# Side-chain swaps in a minibinder against a Novosphingobium PaaI family thioesterase

The binder covers a two-part surface on a PaaI family thioesterase from an unclassified Novosphingobium. One part is the proline-rich N-terminal loop, which offers nonpolar rings and exposed backbone. The other is a neighboring patch of strands and loops carrying aromatic and acidic side chains.

Target sequence: MPPFGPPPLPGEWVGCPVHGSGNWTVGDIWVDRKAGQMALFVAEQHCNAYGVMHGGALATLVDSQSIAVRDYSGGAADHTPTVSLSVDYIGPIPCDHWLLVDVTLLEVTRNLIFTQAVMTVDGATVGRSNAIYRNFKGKDAT

Starting binder, 86 residues: SSEFKMAARMVRSRKHLVEVIAKNGKESGDIEDAERAIAEVKALIDKIENSKDIEEIKELIQEANKVIAAYWQRAKERKAERRRNN

Predicted complex (target, then binder):
């Protein structure tokens, strides 16, 4: 359980385990699947020397945007590797701020999952993203 | 030590969010609700700054987060109500 949440934002937040994707994580991610959103407290480890979030750190966070909106009915066997990810860096994301990612599930096909996201800080848009994932259910997960 | 460093950063974030709430209260006309939320958050910040117990600090930060989230939820509901009545 991440120790300093839930976020100071409206939502039904649950903590995402630090090692939910093995040992790779951007940090303590909070998720609200009812609203289709994620949140991260942007801290020193995410930021450059100017106190602004690295573009790579943002990309790492939003690469996992499907966790906010996907159906996990297949449990651990379900696997959604990224096929395509785009990130538009619209405004600076300062350190010591909460970053909100609002995710929209656009379409689920037999083979693919399509999402988009808008990122905000203090109500101001700082980015957007589109993603496509493979839709591996159960036995086909790799 | 790293937990105390993170707590300090989160307190700084809450002080910033108090200012954001104050601005929202003035702009929306919901000054009384904003002032109540600000006072509650400031009281929690004072308790955090006087504590040396990391587990107490964590609980106080979570409580401050809930106060702030509740303010934004009420502000969202008031905005939606005004739109329905116009």
């Amino acid at each position: 359980m991440p120790p300093f949440g839930p976020p100071p934002l409206p939502g039904e937040w649950v903590g995402c385990p630090v090692h939910g994707s093995g040992n790779w994580t951007v940090g303590d991610i909070w998720v609200d699947r009812k609203a289709g959103q994620m949140a991260l407290f942007v801290a020193e480890q995410h930021c450059n020397a100017y106190g602004v979030m690295h573009g790579g750190a943002l990309a790492t966070l939003v690469d996992s945007q499907s966790i906010a909106v996907r159906d996990y009915s297949g449990g651990a066997a379900d696997h959604t590797p990224t096929v395509s990810l785009s990130v538009d860096y619209i405004g600076p994301i300062p350190c010591d701020h909460w970053l909100l990612v609002d995710v929209t599930l656009l379409e689920v096909t037999r083979n693919l999952i399509f999402t988009q996201a808008v990122m905000t800080v203090d109500g101001a848009t700082v980015g957007r993203s589109n993603a496509i994932y493979r839709n591996f259910k159960g036995k086909d997960a790799t | 030590s790293s937990e105390f460093k993170m707590a300090a950063r989160m307190v700084r974030s809450r002080k910033h969010l108090v200012e954001v709430i104050a601005k929202n209260g003035k702009e929306s006309g919901d000054i009384e609700d904003a002032e109540r939320a600000i006072a509650e958050v400031k009281a929690l910040i004072d308790k955090i700054e006087n504590s040396k117990d990391i587990e107490e600090i964590k609980e106080l930060i979570q409580e401050a987060n809930k106060v702030i989230a509740a303010y934004w939820q009420r502000a969202k509901e008031r905005k939606a109500e005004r739109r329905r009545n116009n």

Binder helix 3 follows the target's loop from F4 to P10, while helix 1 reaches from that loop across target F41, D96, H97 and D122. All structures and outcomes here are computed predictions rather than measurements, and real binding may differ. Each mutant is made from and compared with the current lead, initially the starting design.

## A7S

Binder A7, in helix 1, only grazes target F4. With serine in its place, predicted affinity is essentially unchanged. S7 rests against F4 a little more fully, and the added hydroxyl is probably small enough to fit without contributing much. The lead keeps alanine.

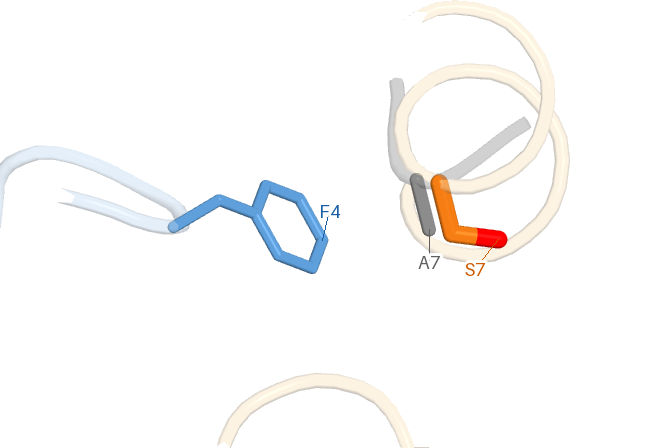
A7S beside target F4, with the old side chain in gray, the new one in orange and target residues in blue. Each close-up shows one of several predicted models, with close polar atoms joined by dashes; the discussion ignores those that don't recur across predictions.

## Q73N

Binder Q73, in helix 3, lies against target P10. Shortening it to asparagine is expected to hurt. N73 keeps the amide but hardly reaches the proline, which suggests that glutamine's extra methylene is needed to span the gap at this end of the interface.

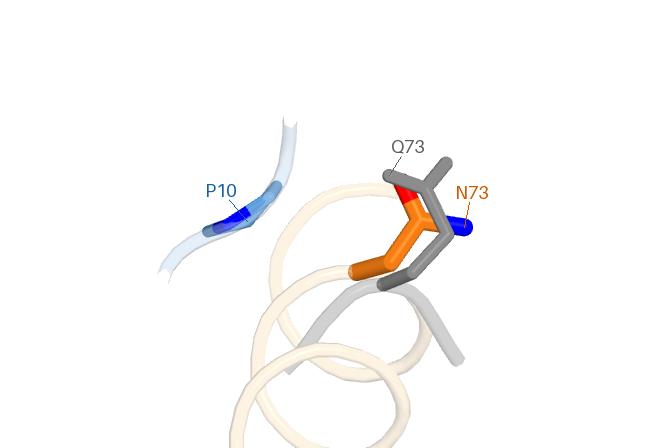
The Q73N swap next to target P10.

## A7D

This mutant puts aspartate at binder position 7, where alanine lightly brushes target F4. The predicted effect is strongly negative, and the binder has no reliable placement on the target. Since serine is tolerated, the likely problem is the larger, charged carboxylate, which is costly to strip of water beside a phenyl ring.

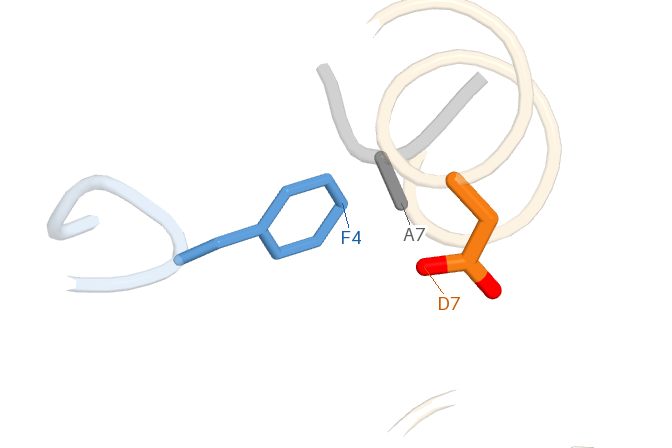
The A7D swap next to target F4.

## K58Q

Binder K58, in helix 3, is among the side chains that surround target F4. A swap to glutamine is heavily disfavored by the calculation, which yields no dependable complex. Lysine's long hydrocarbon stem may cover the ring in a way that glutamine cannot, although the lost positive charge could also matter.

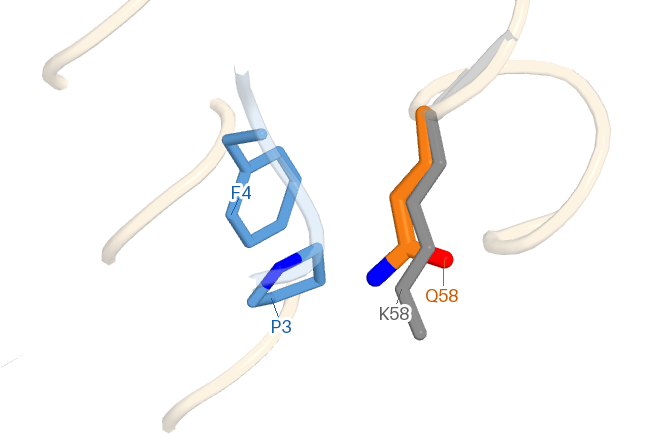
K58Q laid onto the earlier design's pose, with target P3 and F4.

## M10F

Binder M10, in helix 1, touches both F4 and F41 of the target, linking the two parts of the site. With phenylalanine here, the design is much less likely to bind, by the model, and its position becomes uncertain. Aromatic rings often pair well, but a broad, rigid ring probably cannot fit the space that methionine occupies.

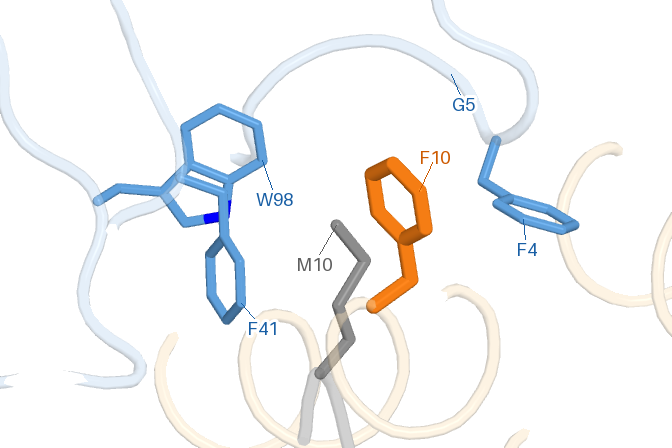
M10F among target F4, G5, F41 and W98.

## W72R

Binder W72, in helix 3, rests on target P10. Replacing it with arginine sharply decreases predicted affinity and leaves no trustworthy bound arrangement to inspect. Proline rings sit well on aromatic faces, and a flexible, charged side chain is presumably a poor substitute for the indole.

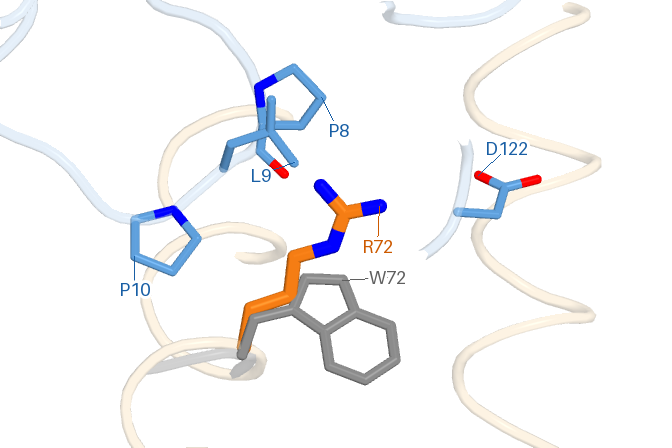
W72R overlaid on the earlier design's pose, with target P8, L9, P10 and D122.

## W72M

Here methionine replaces the same binder tryptophan over target P10. The swap is expected to hurt, though less than arginine. M72 still meets P10, and binder Q62 picks up a contact with target F4. A nonpolar chain seems to preserve part of the interaction, while the wide aromatic face does the job better. W72 stays.

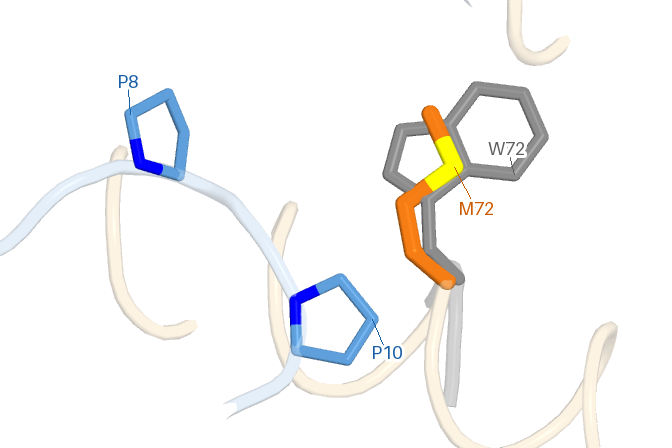
W72M beside target P8 and P10.

## H16Q

Binder H16, in helix 1, lies against target H97 and hydrogen bonds to both H97 and D122. Changing it to glutamine has a large negative predicted effect, and no well-defined complex emerges. Glutamine can also donate and accept hydrogen bonds, so the ring's shape and the fixed spacing of its nitrogens may be what count.

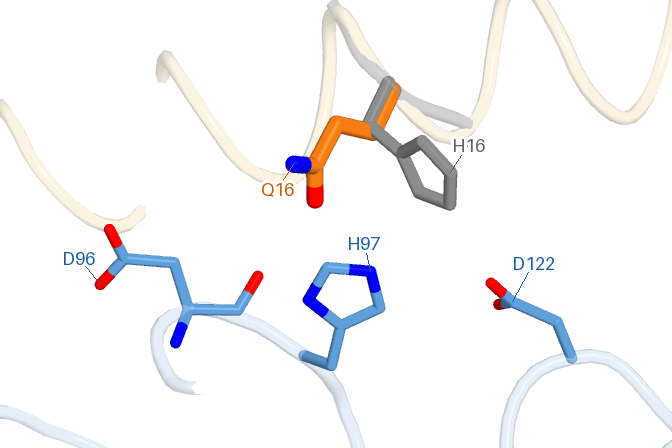
H16Q placed on the earlier design's pose, with target D96, H97 and D122.

## H16F

Phenylalanine keeps a ring at binder position 16 but lacks the nitrogens that link histidine to target H97 and D122. Predicted affinity decreases steeply. F16 still leans on H97 without the hydrogen bonds, and a new salt bridge from binder K5 to target E44 does not compensate. Together, the two swaps suggest that this site needs a ring and hydrogen bonding in one side chain.

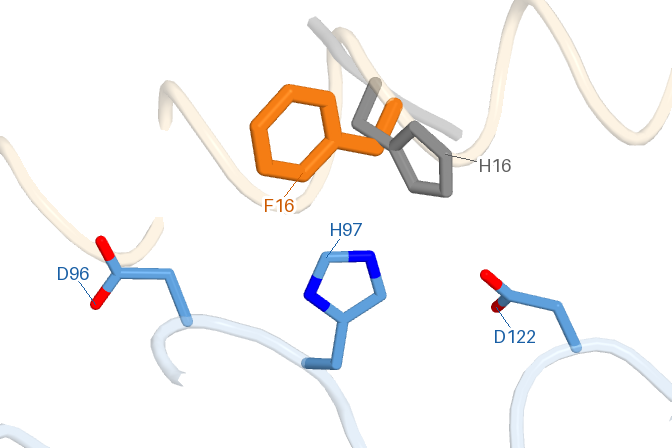
H16F facing target D96, H97 and D122.

## V20I

Binder V20, one turn along helix 1 from H16, touches target D122. Enlarging it to isoleucine is disfavored by the calculation. I20 touches the same residue, so the contacts do not explain the loss. One possibility is that the extra nonpolar bulk crowds the carboxylate.

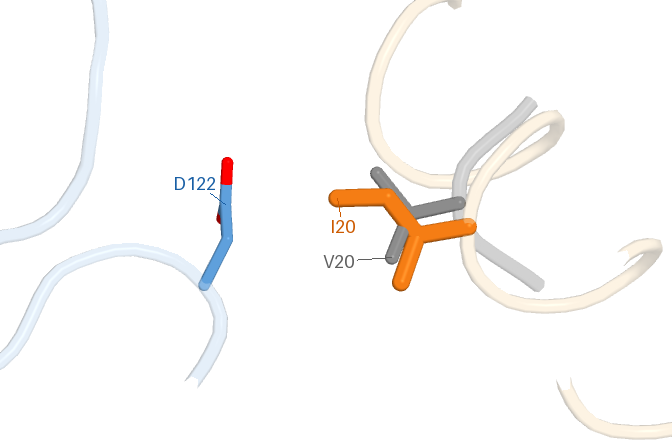
The V20I swap next to target D122.

## M10Q

This swap exchanges binder M10, set against target F4 and F41, for glutamine, which is similar in length but ends in an amide. Predicted affinity increases greatly, and the mutant becomes the current lead. Q10 has the same two partners, so the contacts alone do not account for the gain. Given the result with phenylalanine, a plausible reading is that its compact tip fits between the target's rings better than either methionine or an aromatic group.

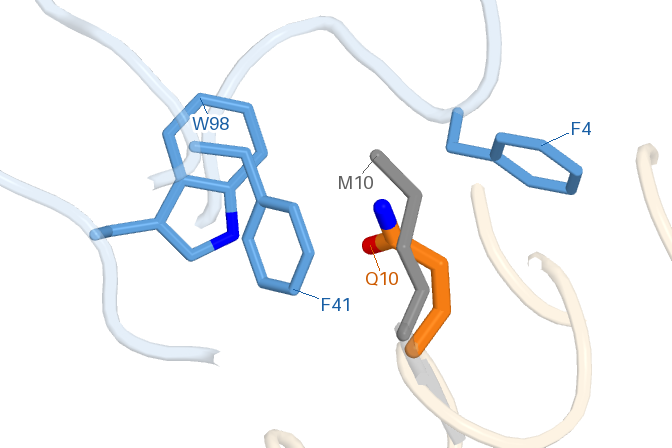
M10Q among target F4, F41 and W98.

## A69N

Binder A69, in helix 3, sits against target P8 and L9. Asparagine here, on the M10Q lead, is expected to hurt badly, and the model cannot place the binder with any certainty. The helix probably runs too close to the loop to accommodate a larger, polar group.

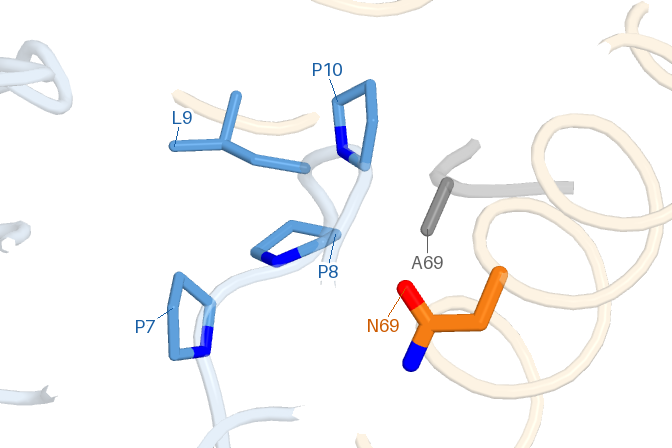
A69N along target P7, P8, L9 and P10.

## V20A

Binder V20, in contact with target D122, is trimmed to alanine. By the model, this mutant is far less likely to bind. A20 still touches D122 and binder R9 gains a contact with target F41, but the hydrogen bond from binder H16 to D122 disappears. Valine may hold the aspartate in position for histidine, with alanine too small for that role and isoleucine too large.

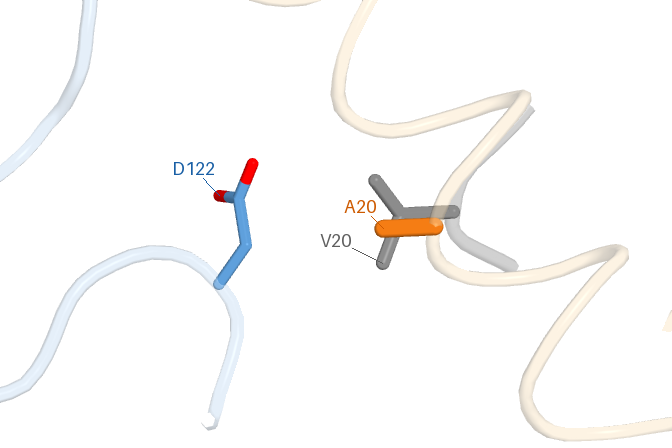
The V20A swap next to target D122.

## I68V

Binder I68, in helix 3, lies on target P8, and valine shortens it by one carbon. The predicted effect is neutral. V68 keeps the P8 contact. Elsewhere, binder M6 reaches target A43, and binder R9 touches target F41 and forms a salt bridge with E44. These additions bring no net benefit, and either branched residue seems adequate for the proline. The lead retains I68.

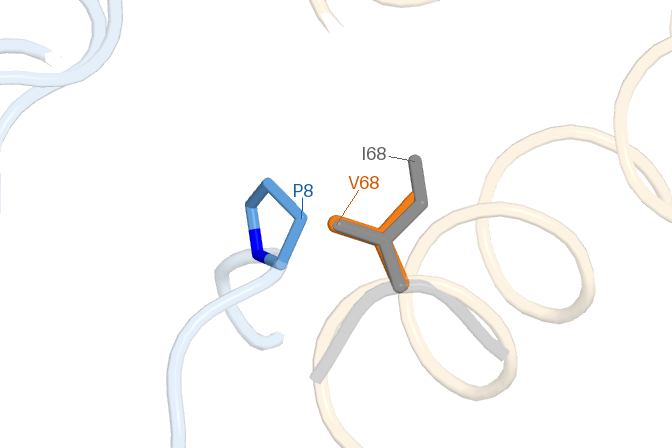
The I68V swap next to target P8.

## R14L

Binder R14, in helix 1, makes only glancing contact with target F4, P8, F41 and W98. A swap to leucine is favored by the calculation, making M10Q+R14L the current lead. L14 itself has no consistent contact with the target, but binder M6 now meets target M1, and binder R9 lies against target F41 and E44. The benefit may be indirect: removing a long, charged side chain from beside a nonpolar cluster could let helix 1 settle more comfortably.

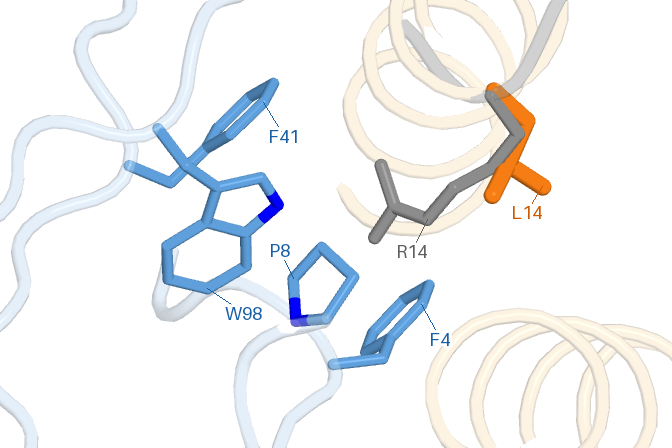
R14L near target F4, P8, F41 and W98.

## A69W

Tryptophan replaces binder A69, whose methyl group meets target P8 and L9. The predicted effect is negative. W69 hydrogen bonds to the backbone of target G11 but gives up alanine's contacts. Along helix 3, binder Q62 loses its hydrogen bond to target G5, and binder N65 and Q73 lose touch with target P7 and P10, respectively. The bulky ring appears to pry helix and loop apart, consistent with the tight spacing inferred from asparagine.

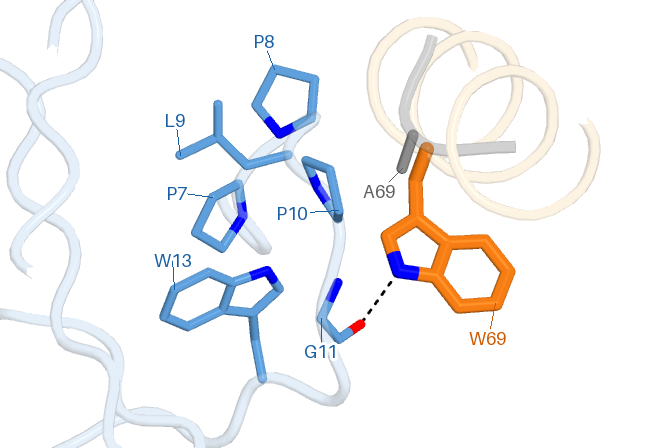
A69W with target P7, P8, L9, P10, G11 and W13.

## N65Q

Binder N65, in helix 3, hydrogen bonds to the target backbone at F4 and P6 and rests against P7 and P8. Lengthening it to glutamine leaves predicted affinity about level. Q65 keeps both backbone bonds and the P8 contact while trading target P7 for W98, and binder M6 slips off target F4. The amide seems to matter more than the length of its stem. The swap is not carried forward.

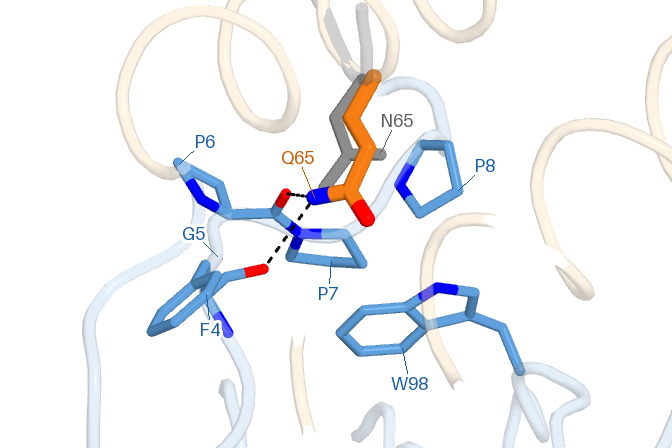
N65Q with target F4, G5, P6, P7, P8 and W98.

## Q10L

In the current lead, binder Q10 touches target P3, F4 and F41 and hydrogen bonds to the F4 backbone. With leucine instead, the design is about as likely to bind, by the model. L10 keeps those neighbors and adds target W98, but cannot form the side-chain hydrogen bond. Polarity therefore looks optional here, with snug nonpolar contact perhaps making up for the bond. The lead keeps Q10.

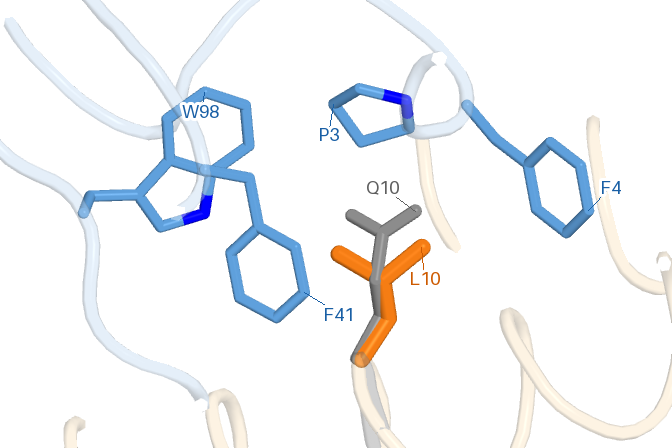
Q10L among target P3, F4, F41 and W98.

## The resulting design: M10Q+R14L

The best design overall is M10Q+R14L, which the calculation favors by a wide margin over the start. Both swaps lie in helix 1, and M10Q gives the larger predicted step.

Final sequence: SSEFKMAARQVRSLKHLVEVIAKNGKESGDIEDAERAIAEVKALIDKIENSKDIEEIKELIQEANKVIAAYWQRAKERKAERRRNN

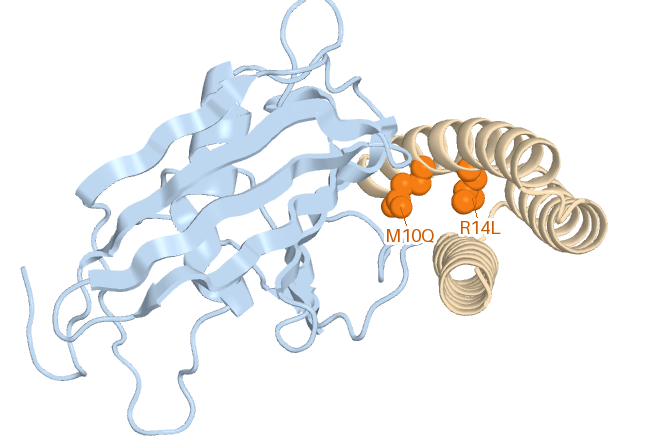
The whole final complex, with the target in pale blue, the binder in pale orange and the M10Q and R14L side chains as orange spheres.

## What this target wants from a binder

Around target F4 and F41, the predictions favor a close fit by medium-sized side chains. Binder position 10 does best with glutamine or leucine, less well with methionine and poorly with phenylalanine. Binder M6, K58 and I61 also surround F4, and lysine is strongly preferred to glutamine at 58. Position 7 suits a small, uncharged residue, and leucine is preferred to arginine at 14.

Along the target's proline-rich loop, the model favors a helix that lies close. That means an amide at binder position 65 to bond with the backbone, isoleucine or valine at 68 against P8, and alanine at 69. Tryptophan at 72 and glutamine at 73 are the preferred partners for target P10.

At target H97 and D122, the favored binder pair is histidine at 16 with valine at 20. Binder R9 and R12 form modelled salt bridges with target D96, and R9 also with E44, though no swap tests their importance.

The predictions argue against added bulk at binder positions 10 and 69, a carboxylate at 7, resizing V20, shortening Q73, and replacing H16, K58 or W72. Extra contacts alone are a poor guide, since several mutants gain them with no increase in predicted affinity.